The target is a SnoaL-like domain-containing protein from Actinomycetota: MTQDHLAATGEELARRYVDTFNARDMDAWVALFAEDGVIYDPFFPEPSKGRGAIENVQKSVLRAFPDMQWRQLRPAIAVGDRVAVELGVSGVNAGPLEMPGGELPATAQAISFESGTFWRLAPDGLIIEERSYFDATGVAARLGMVP

The starting design is a 94-residue minibinder: GFREALRRIIRVLRELLDDDEKFRRQVQFVAAFAYFILILLKKDPGLPPEEKEIVDEAIDLHTEFWNEYENSDDEEAIREAARRLVEFLEEALR

Predicted complex (target, then binder):
Amino acid sequence: MTQDHLAATGEELARRYVDTFNARDMDAWVALFAEDGVIYDPFFPEPSKGRGAIENVQKSVLRAFPDMQWRQLRPAIAVGDRVAVELGVSGVNAGPLEMPGGELPATAQAISFESGTFWRLAPDGLIIEERSYFDATGVAARLGMVP
Amino acid sequence: GFREALRRIIRVLRELLDDDEKFRRQVQFVAAFAYFILILLKKDPGLPPEEKEIVDEAIDLHTEFWNEYENSDDEEAIREAARRLVEFLEEALR
């Protein structure tokens, strides 16, 4: 597989990742992950391990932010089995937010932030690991969660 | 109400303090949950003055807890700050 082929595969993955989420096609979005895939996201206290947990976390996000939208900000970067994408994220906290201590009521606050999201891919092209980096404290402050 | 809100904070803080692995992974999220609830109580115009004093003290203790979390590598100091908050809340409900 040539470097040009890998770059095209990475860009296609980034496009499907964003498009299937924004379309609320959760089956198609979850299918981008390996069965034993894992997500590390600073907005959640625990990594999401396996497609079931990954799906449940995304459902909880969409419950808290029903209008959430993702936007790819720049072309994806792909090297070997690694892909990096810069995403813009926006939404209004119009639903309850699930926390370790239980649900918190919706705040009606709008959030907007940019994320660096990094994938490691299995040989078949599915995501086996996702790590996202963004200003989680700033988002928490916008939602009234930080002094 | 007021008592139920405090019980929710107490429960999650005690669960955090009782499990070292949970503490390491969740302390910032539990702190965020507790703060949100305390601020909701502080903004409640129907809160009697006695309960407002309890909420204000709890917010001060929470601020100390958050400052330890944010600025310290000493896990025991962070635990002690969380313990002071939860013990205050438990006493307030007695």
């Amino acid at each position: 597989m040539t470097q040009d082929h890998l770059a095209a595969t990475g860009e296609e993955l980034a496009r499907r990742y964003v498009d299937t989420f924004n379309a609320r096609d959760m089956d198609a979005w979850v299918a981008l992950f390996a069965e034993d895939g894992v997500i590390y996201d600073p907005f959640f206290p625990e990594p999401s391990k396996g497609r079931g947990a990954i799906e449940n976390v995304q459902k909880s996000v969409l419950r808290a932010f029903p209008d959430m939208q993702w936007r790819q900000l720049r072309p994806a970067i792909a090297v070997g089995d690694r892909v990096a994408v810069e995403l813009g994220v926006s939404g209004v906290n119009a639903g309850p937010l699930e926390m370790p201590g239980g649900e918190l009521p919706a705040t009606a606050q709008a959030i907007s932030f940019e994320s660096g999201t990094f994938w490691r891919l299995a040989p078949d092209g599915l995501i086996i690991e996702e790590r996202s980096y963004f200003d989680a404290t700033g988002v928490a402050a916008r939602l009234g969660m930080v002094p | 109400g007021f008592r139920e809100a405090l019980r929710r904070i107490i429960r999650v803080l005690r669960e955090l303090l009782d499990d070292d692995e949970k503490f390491r992974r969740q302390v910032q999220f539990v702190a965020a949950f507790a703060y949100f609830i305390l601020i909701l109580l502080k903004k409640d115009p129907g809160l009697p003055p006695e309960e407002k004093e309890i909420v204000d003290e709890a917010i001060d203790l929470h601020t100390e807890f958050w400052n330890e979390y944010e600025n310290s590598d000493d896990e025991e100091a962070i635990r002690e700050a969380a313990r002071r908050l939860v013990e205050f809340l438990e006493e307030a409900l007695r």

The site consists mostly of target loops and strands in three stretches: F43 to E46, M99 to T107, and the C-terminal tail from M145 to P147. Helix 2 of the binder runs across all three, with helices 1 and 3 contributing at the edges. None of these binders has been made or assayed, and all structures and binding outcomes are predictions. Each design is built on and compared with the template, meaning the best design up to that point. Replacements always refer to binder residues.

The first design carries A32M in helix 2, where the alanine touches only target M145. After A32M, the binder is predicted to bind more tightly, and this design becomes the template. M32 keeps the M145 contact and also reaches target M99 and V146. The long, flexible side chain probably fills nonpolar space that a methyl group leaves open.

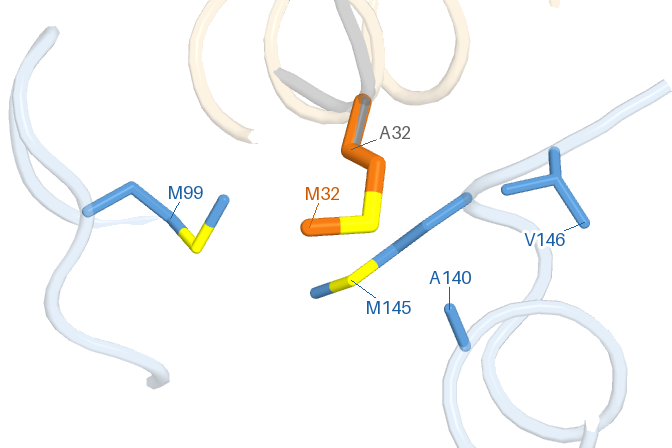
A32M is shown with target M99, A140, M145 and V146, with the old side chain gray, the new one orange and target residues blue, as in all close-ups. Dashes in these pictures mark polar contacts in a single prediction; the text counts only contacts that most of the models share.

The next design is Y35F+F36A+W66Y. Y35 lies along the target tail from G144 to P147, F36 covers target L104, P105 and T107, and W66 in helix 3 rests against target V146 and P147. Predicted binding is far worse than that of the template, which is retained. The binder adopts a different pose, with F35 and Y66 off the target and A36 against target F118 and Y133. Trimming three aromatic side chains together may leave too little to hold the original arrangement, but no single replacement can be blamed.

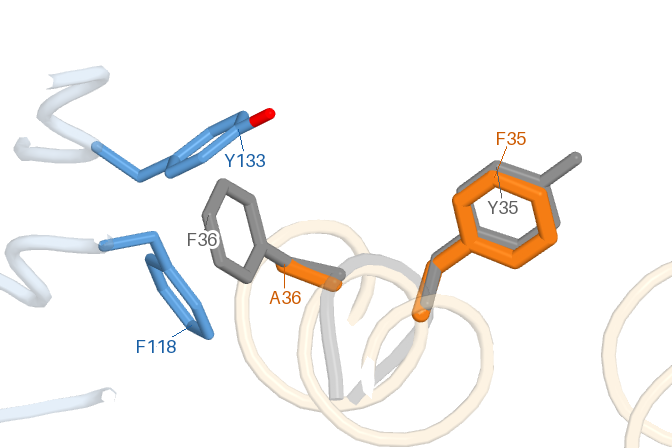
F36A and Y35F are shown with target F118 and Y133, with the template superposed on this design's pose.

Y35F+I39N pairs the same replacement of the tail-contacting tyrosine with one at I39, which has no persistent contact with the target. This variant is predicted to be a better binder and becomes the template. F35 keeps all the contacts of the tyrosine, so the hydroxyl appears dispensable, and N39 grazes target G144. Binder F36 gains target M145, while M32 loses target M99. A more hydrophobic ring against the tail and a polar residue at its edge could both help, and their effects are not separated.

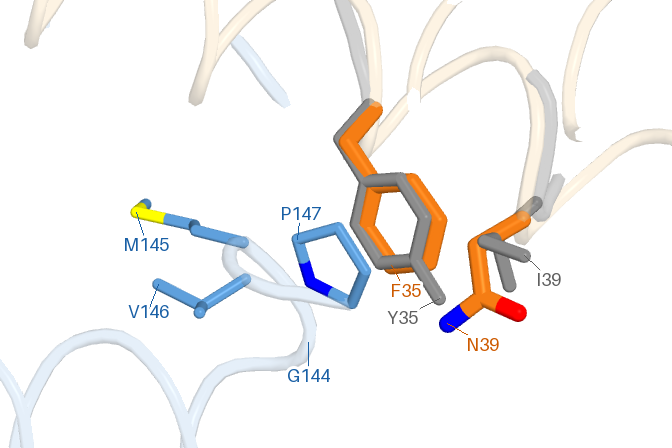
Y35F and I39N are shown with target G144, M145, V146 and P147.

V12A+F36A+H62I alters all three helices. V12 touches target G101, F36 covers target L104, P105, T107 and M145, and H62 meets target P147. The predicted affinity exceeds that of the template, and all three replacements are carried forward. A36 retains only L104 and M145, while A12 and I62 just brush their former partners. Elsewhere, binder N39 forms a hydrogen bond to the target G144 backbone, Q26 gains target P45, F29 gains target M99, and M32 loses target V146. Less bulk may let helix 2 settle more closely, although the gain belongs to the set as a whole.

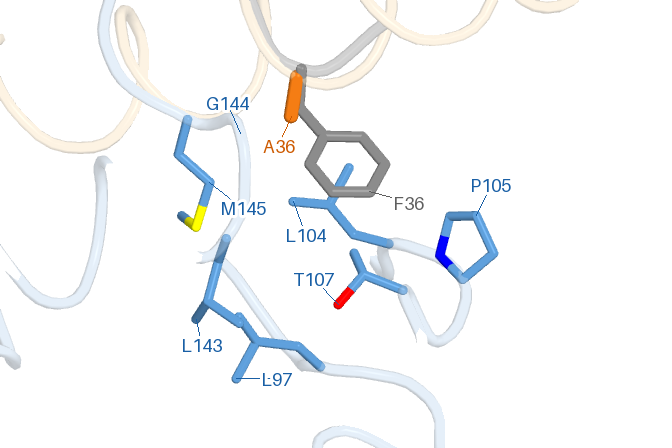
F36A is shown with target L97, L104, P105, T107, L143, G144 and M145.

F29Y+W66Y changes two aromatic residues. F29 sits among target F43, F44, P45, M99 and P100, and W66 lies against target V146 and P147. With both replacements in place, the binder is predicted to underperform the template, and neither is kept. Y29 adds a hydrogen bond to the target P42 backbone but loses M99, while Y66 keeps the partners of the tryptophan. The smaller ring at 66 may cover the tail less well, but this design alone cannot assign the loss.

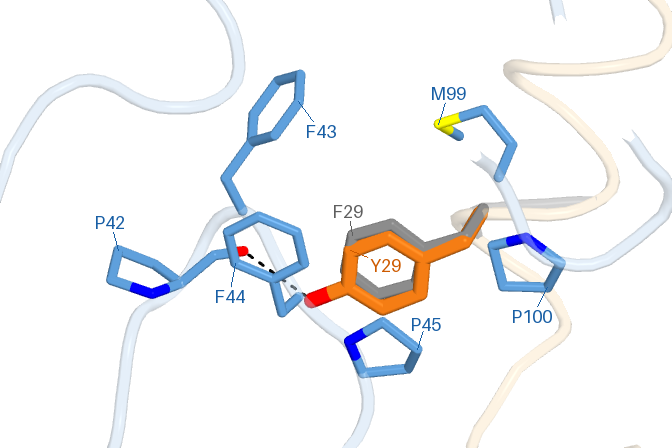
F29Y is shown with target P42, F43, F44, P45, M99 and P100.

F29Y+L40P combines the same replacement in the hydrophobic cluster with one at L40, which contacts target P105. The pair is predicted to be detrimental to binding and is set aside. Y29 behaves as before, P40 makes no lasting target contact, and the hydrogen bond from binder N39 to target G144 disappears. Proline lacks a backbone NH and plausibly distorts this end of helix 2, displacing its neighbor.

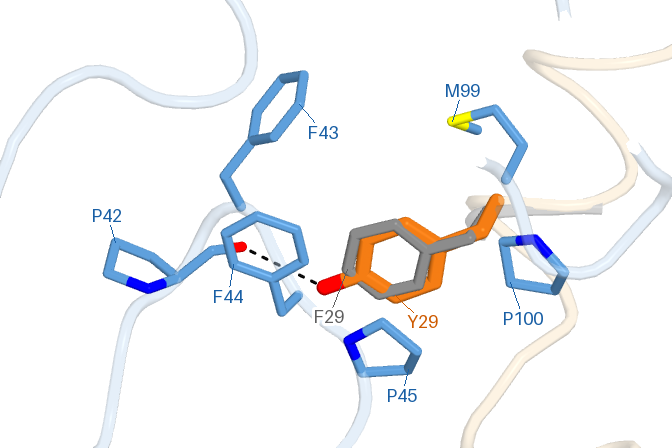
F29Y, here accompanying L40P, is shown with target P42 to P45, M99 and P100.

The next design carries F29Y alone, at the ring lying between target F43 to P45 and target M99 and P100. After this replacement, the binder likely binds about as before, and the template keeps F29. Y29 again gains the P42 hydrogen bond and loses M99. The new bond may only repay the lost contact and the cost of taking a hydroxyl out of water. This result points to W66Y and L40P as the likely liabilities in the two preceding designs.

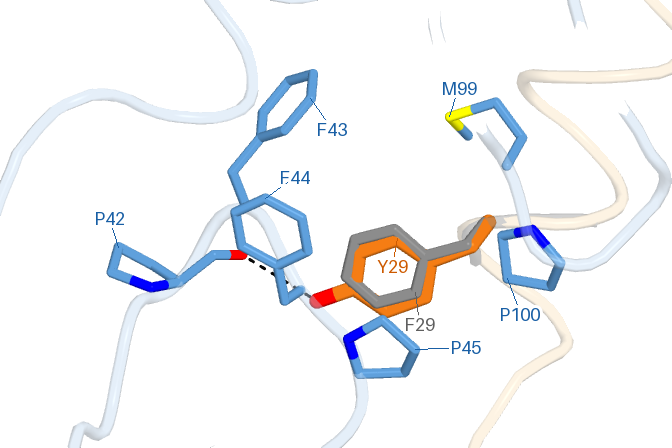
The single replacement F29Y is shown with target P42 to P45, M99 and P100.

Q26N+F29M+F35Y acts along helix 2. Q26 touches target P45 and P100, F29 occupies the adjoining hydrophobic cluster, and F35 lies along the target tail. Binding is predicted to be far worse than that of the template, which stands. N26 loses P45 and M29 loses F43 and F44, while Y35 keeps the tail contacts. Binder A12 moves against target G101, but the contacts of binder M32, N39 and T63 with target A140, G144 and P147, respectively, are lost. Losing the aromatic ring beside two target phenylalanines is a plausible cause, though it is not isolated.

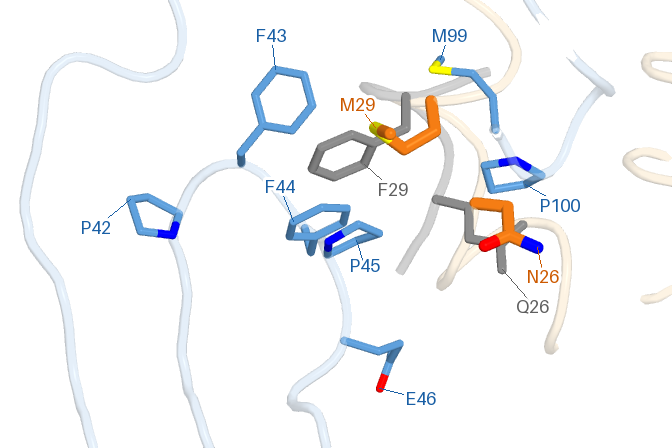
F29M and Q26N are shown with target P42 to E46, M99 and P100.

Q28L replaces a helix 2 glutamine that only skims target T137. The variant is predicted to be a worse binder and is not adopted. L28 finds no regular partner on the target. Binder V30 gains target P100, but the N39 hydrogen bond and the T63 contact with target P147 are lost. The leucine seems to shift the binder slightly away from the tail while adding no contact of its own.

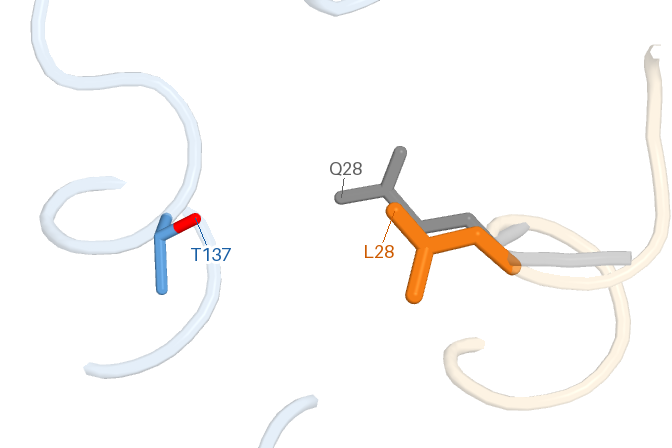
Q28L is shown with target T137.

E53R+W66Y+E70R is confined to helix 3, where neither glutamate engages the target and W66 contacts target V146 and P147. The predicted affinity trails that of the template, so the set is dropped. R53 stays clear of the target, R70 approaches target T137 only marginally, and Y66 keeps both tail partners. The contacts do not explain the loss, which could reflect the smaller ring or the two charge reversals.

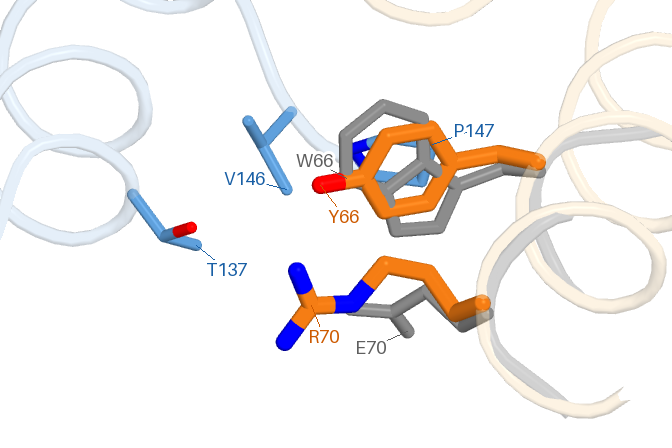
W66Y and E70R are shown with target T137, V146 and P147.

P49E+W66Y joins the same replacement of the tail-contacting tryptophan to one at P49, a helix 3 residue away from the interface. With this pair in place, the binder is expected to underperform the template, which is unchanged. E49 makes no target contact. Y66 keeps V146 and P147 and adds a hydrogen bond to the target M145 backbone, and binder M32 regains target V146. Despite these additions, the design fares poorly like every other containing W66Y, suggesting that the broad indole surface matters more than a hydrogen bond.

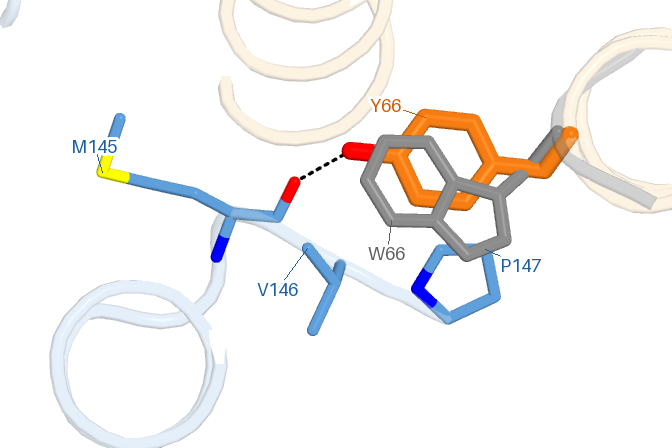
W66Y is shown with target M145, V146 and P147.

In A12L+F29L+N39H, the original residues are A12, lightly touching target G101, F29 in the hydrophobic cluster, and N39, bonded to the target G144 backbone. The combination is predicted to be strongly detrimental and is discarded. The complex cannot be modelled reliably, so no new contacts can be assigned. Crowding at 12, removal of the ring at 29 and disruption of the bond at 39 are all possible causes.

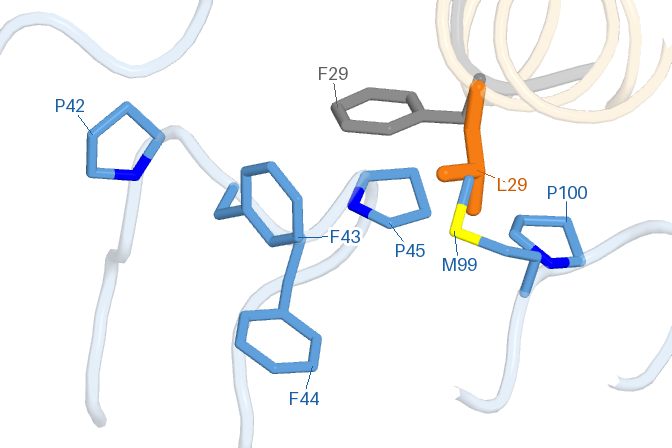
F29L is shown with target P42 to P45, M99 and P100, with the variant superposed on the template's pose.

A5G+F29Y replaces a helix 1 alanine that lies off the interface, along with the phenylalanine in the cluster. After these replacements, the binder likely binds much as before, and the template is kept. G5 does not reach the target, and Y29 again trades M99 for the P42 hydrogen bond. The result mirrors F29Y alone, so glycine appears tolerated here despite its low helix propensity.

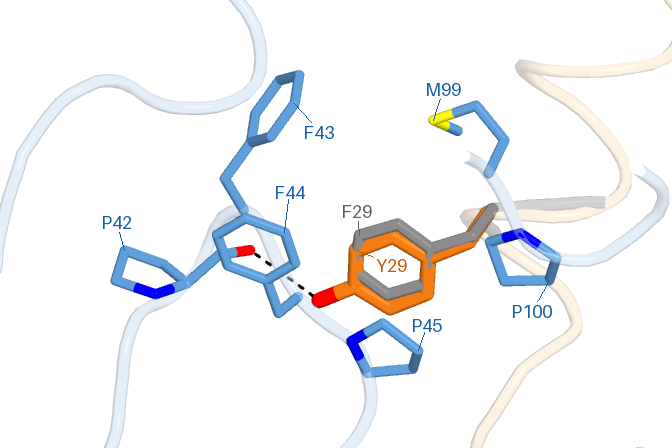
F29Y, here accompanying A5G, is shown with target P42 to P45, M99 and P100.

F29Y+V30F+N39L changes the cluster phenylalanine, the adjacent V30, which grazes target P100, and the asparagine bonded to target G144. Predicted binding falls far below that of the template, and the design is rejected. Y29 bonds to P42 and this time keeps M99, F30 lies against target P100 and G101, and L39 touches G144 but cannot donate a side-chain hydrogen bond. Binder R25 and Q26 lose their packing against target E46 and P100, respectively. Since F29Y alone is neutral, the likely causes are extra bulk at 30, the missing bond at 39, or both.

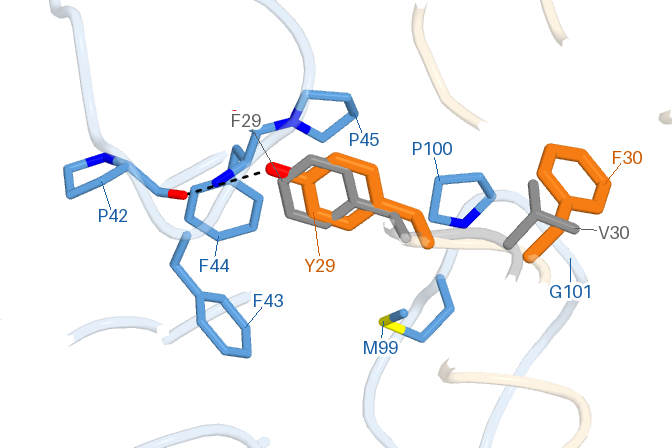
F29Y and V30F are shown with target P42 to P45 and M99 to G101.

R8E+F33L+A34V involves R8, which hydrogen-bonds to the target E103 backbone, F33, which spans target M99, G101, G102 and L104, and A34, which has no target partner. The variant is predicted to be a far worse binder and is not kept. E8 and V34 make no target contact, and L33 retains only L104. Glutamate cannot donate the hydrogen bond and may be repelled by E103, while leucine lacks a flat face to lay over the glycines. Either change could account for much of the loss.

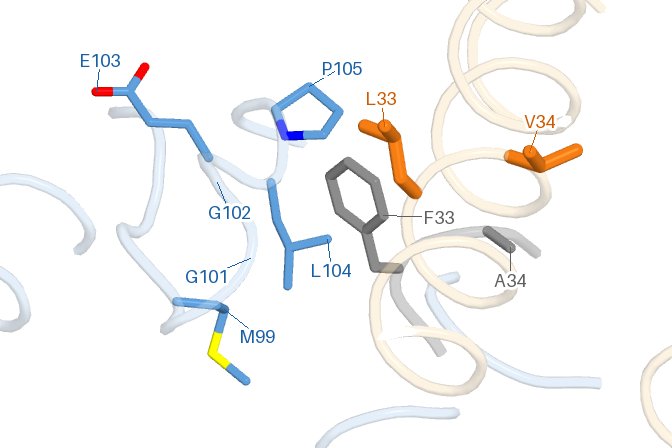
F33L and A34V are shown with target M99 and G101 to P105.

E57R reverses the charge of a helix 3 residue that does not contact the target. Its predicted affinity roughly equals that of the template, which keeps E57. R57 also stays away from the target, which probably explains the lack of effect.

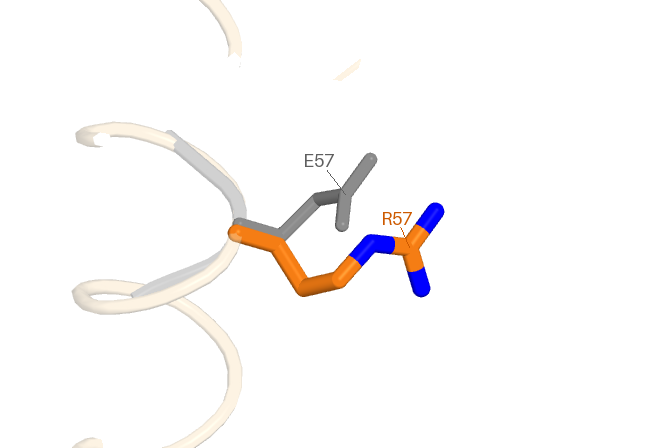
E57R is shown with no target residue close enough to be drawn.

The best design overall carries V12A+A32M+Y35F+F36A+I39N+H62I. It is predicted to bind far better than the starting design, with a confidently modelled interface.

Its sequence is: GFREALRRIIRALRELLDDDEKFRRQVQFVAMFAFAILNLLKKDPGLPPEEKEIVDEAIDLITEFWNEYENSDDEEAIREAARRLVEFLEEALR

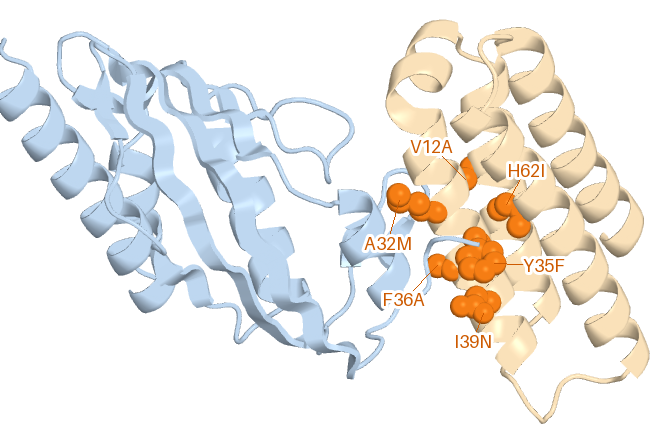
The whole final complex is shown with the target pale blue, the binder pale orange and the side chains that differ from the start as orange spheres.

For this target, the predictions favor a largely hydrophobic helix 2 face with polar contacts at its edges. Position 29 suits an aromatic ring, phenylalanine or tyrosine, against target F43 to P45 and P100, and F33 provides a flat face over target G101 and G102. Methionine at 32, against target A140 and M145, is the one individually isolated gain. F35 and W66 cover the target tail, assisted by T63, while I37 and L40 meet target L104 and P105. Alanines at 12 and 36 and isoleucine at 62 are favored as a set. At the rim, the preferred design has R8 and N39 bonded to the target backbone at E103 and G144, R25 in a salt bridge with target E46, and Q26 against target P45 and P100.

The predictions disfavor leucine at 28. Judging from combined replacements, they also argue against nonaromatic residues at 29 or 33, tyrosine at 66, proline at 40, a bulky ring at 30, and giving up R8 or N39. Neither the added hydrogen bonds from tyrosine at 29 or 66 nor the replacements away from the interface bring a predicted gain.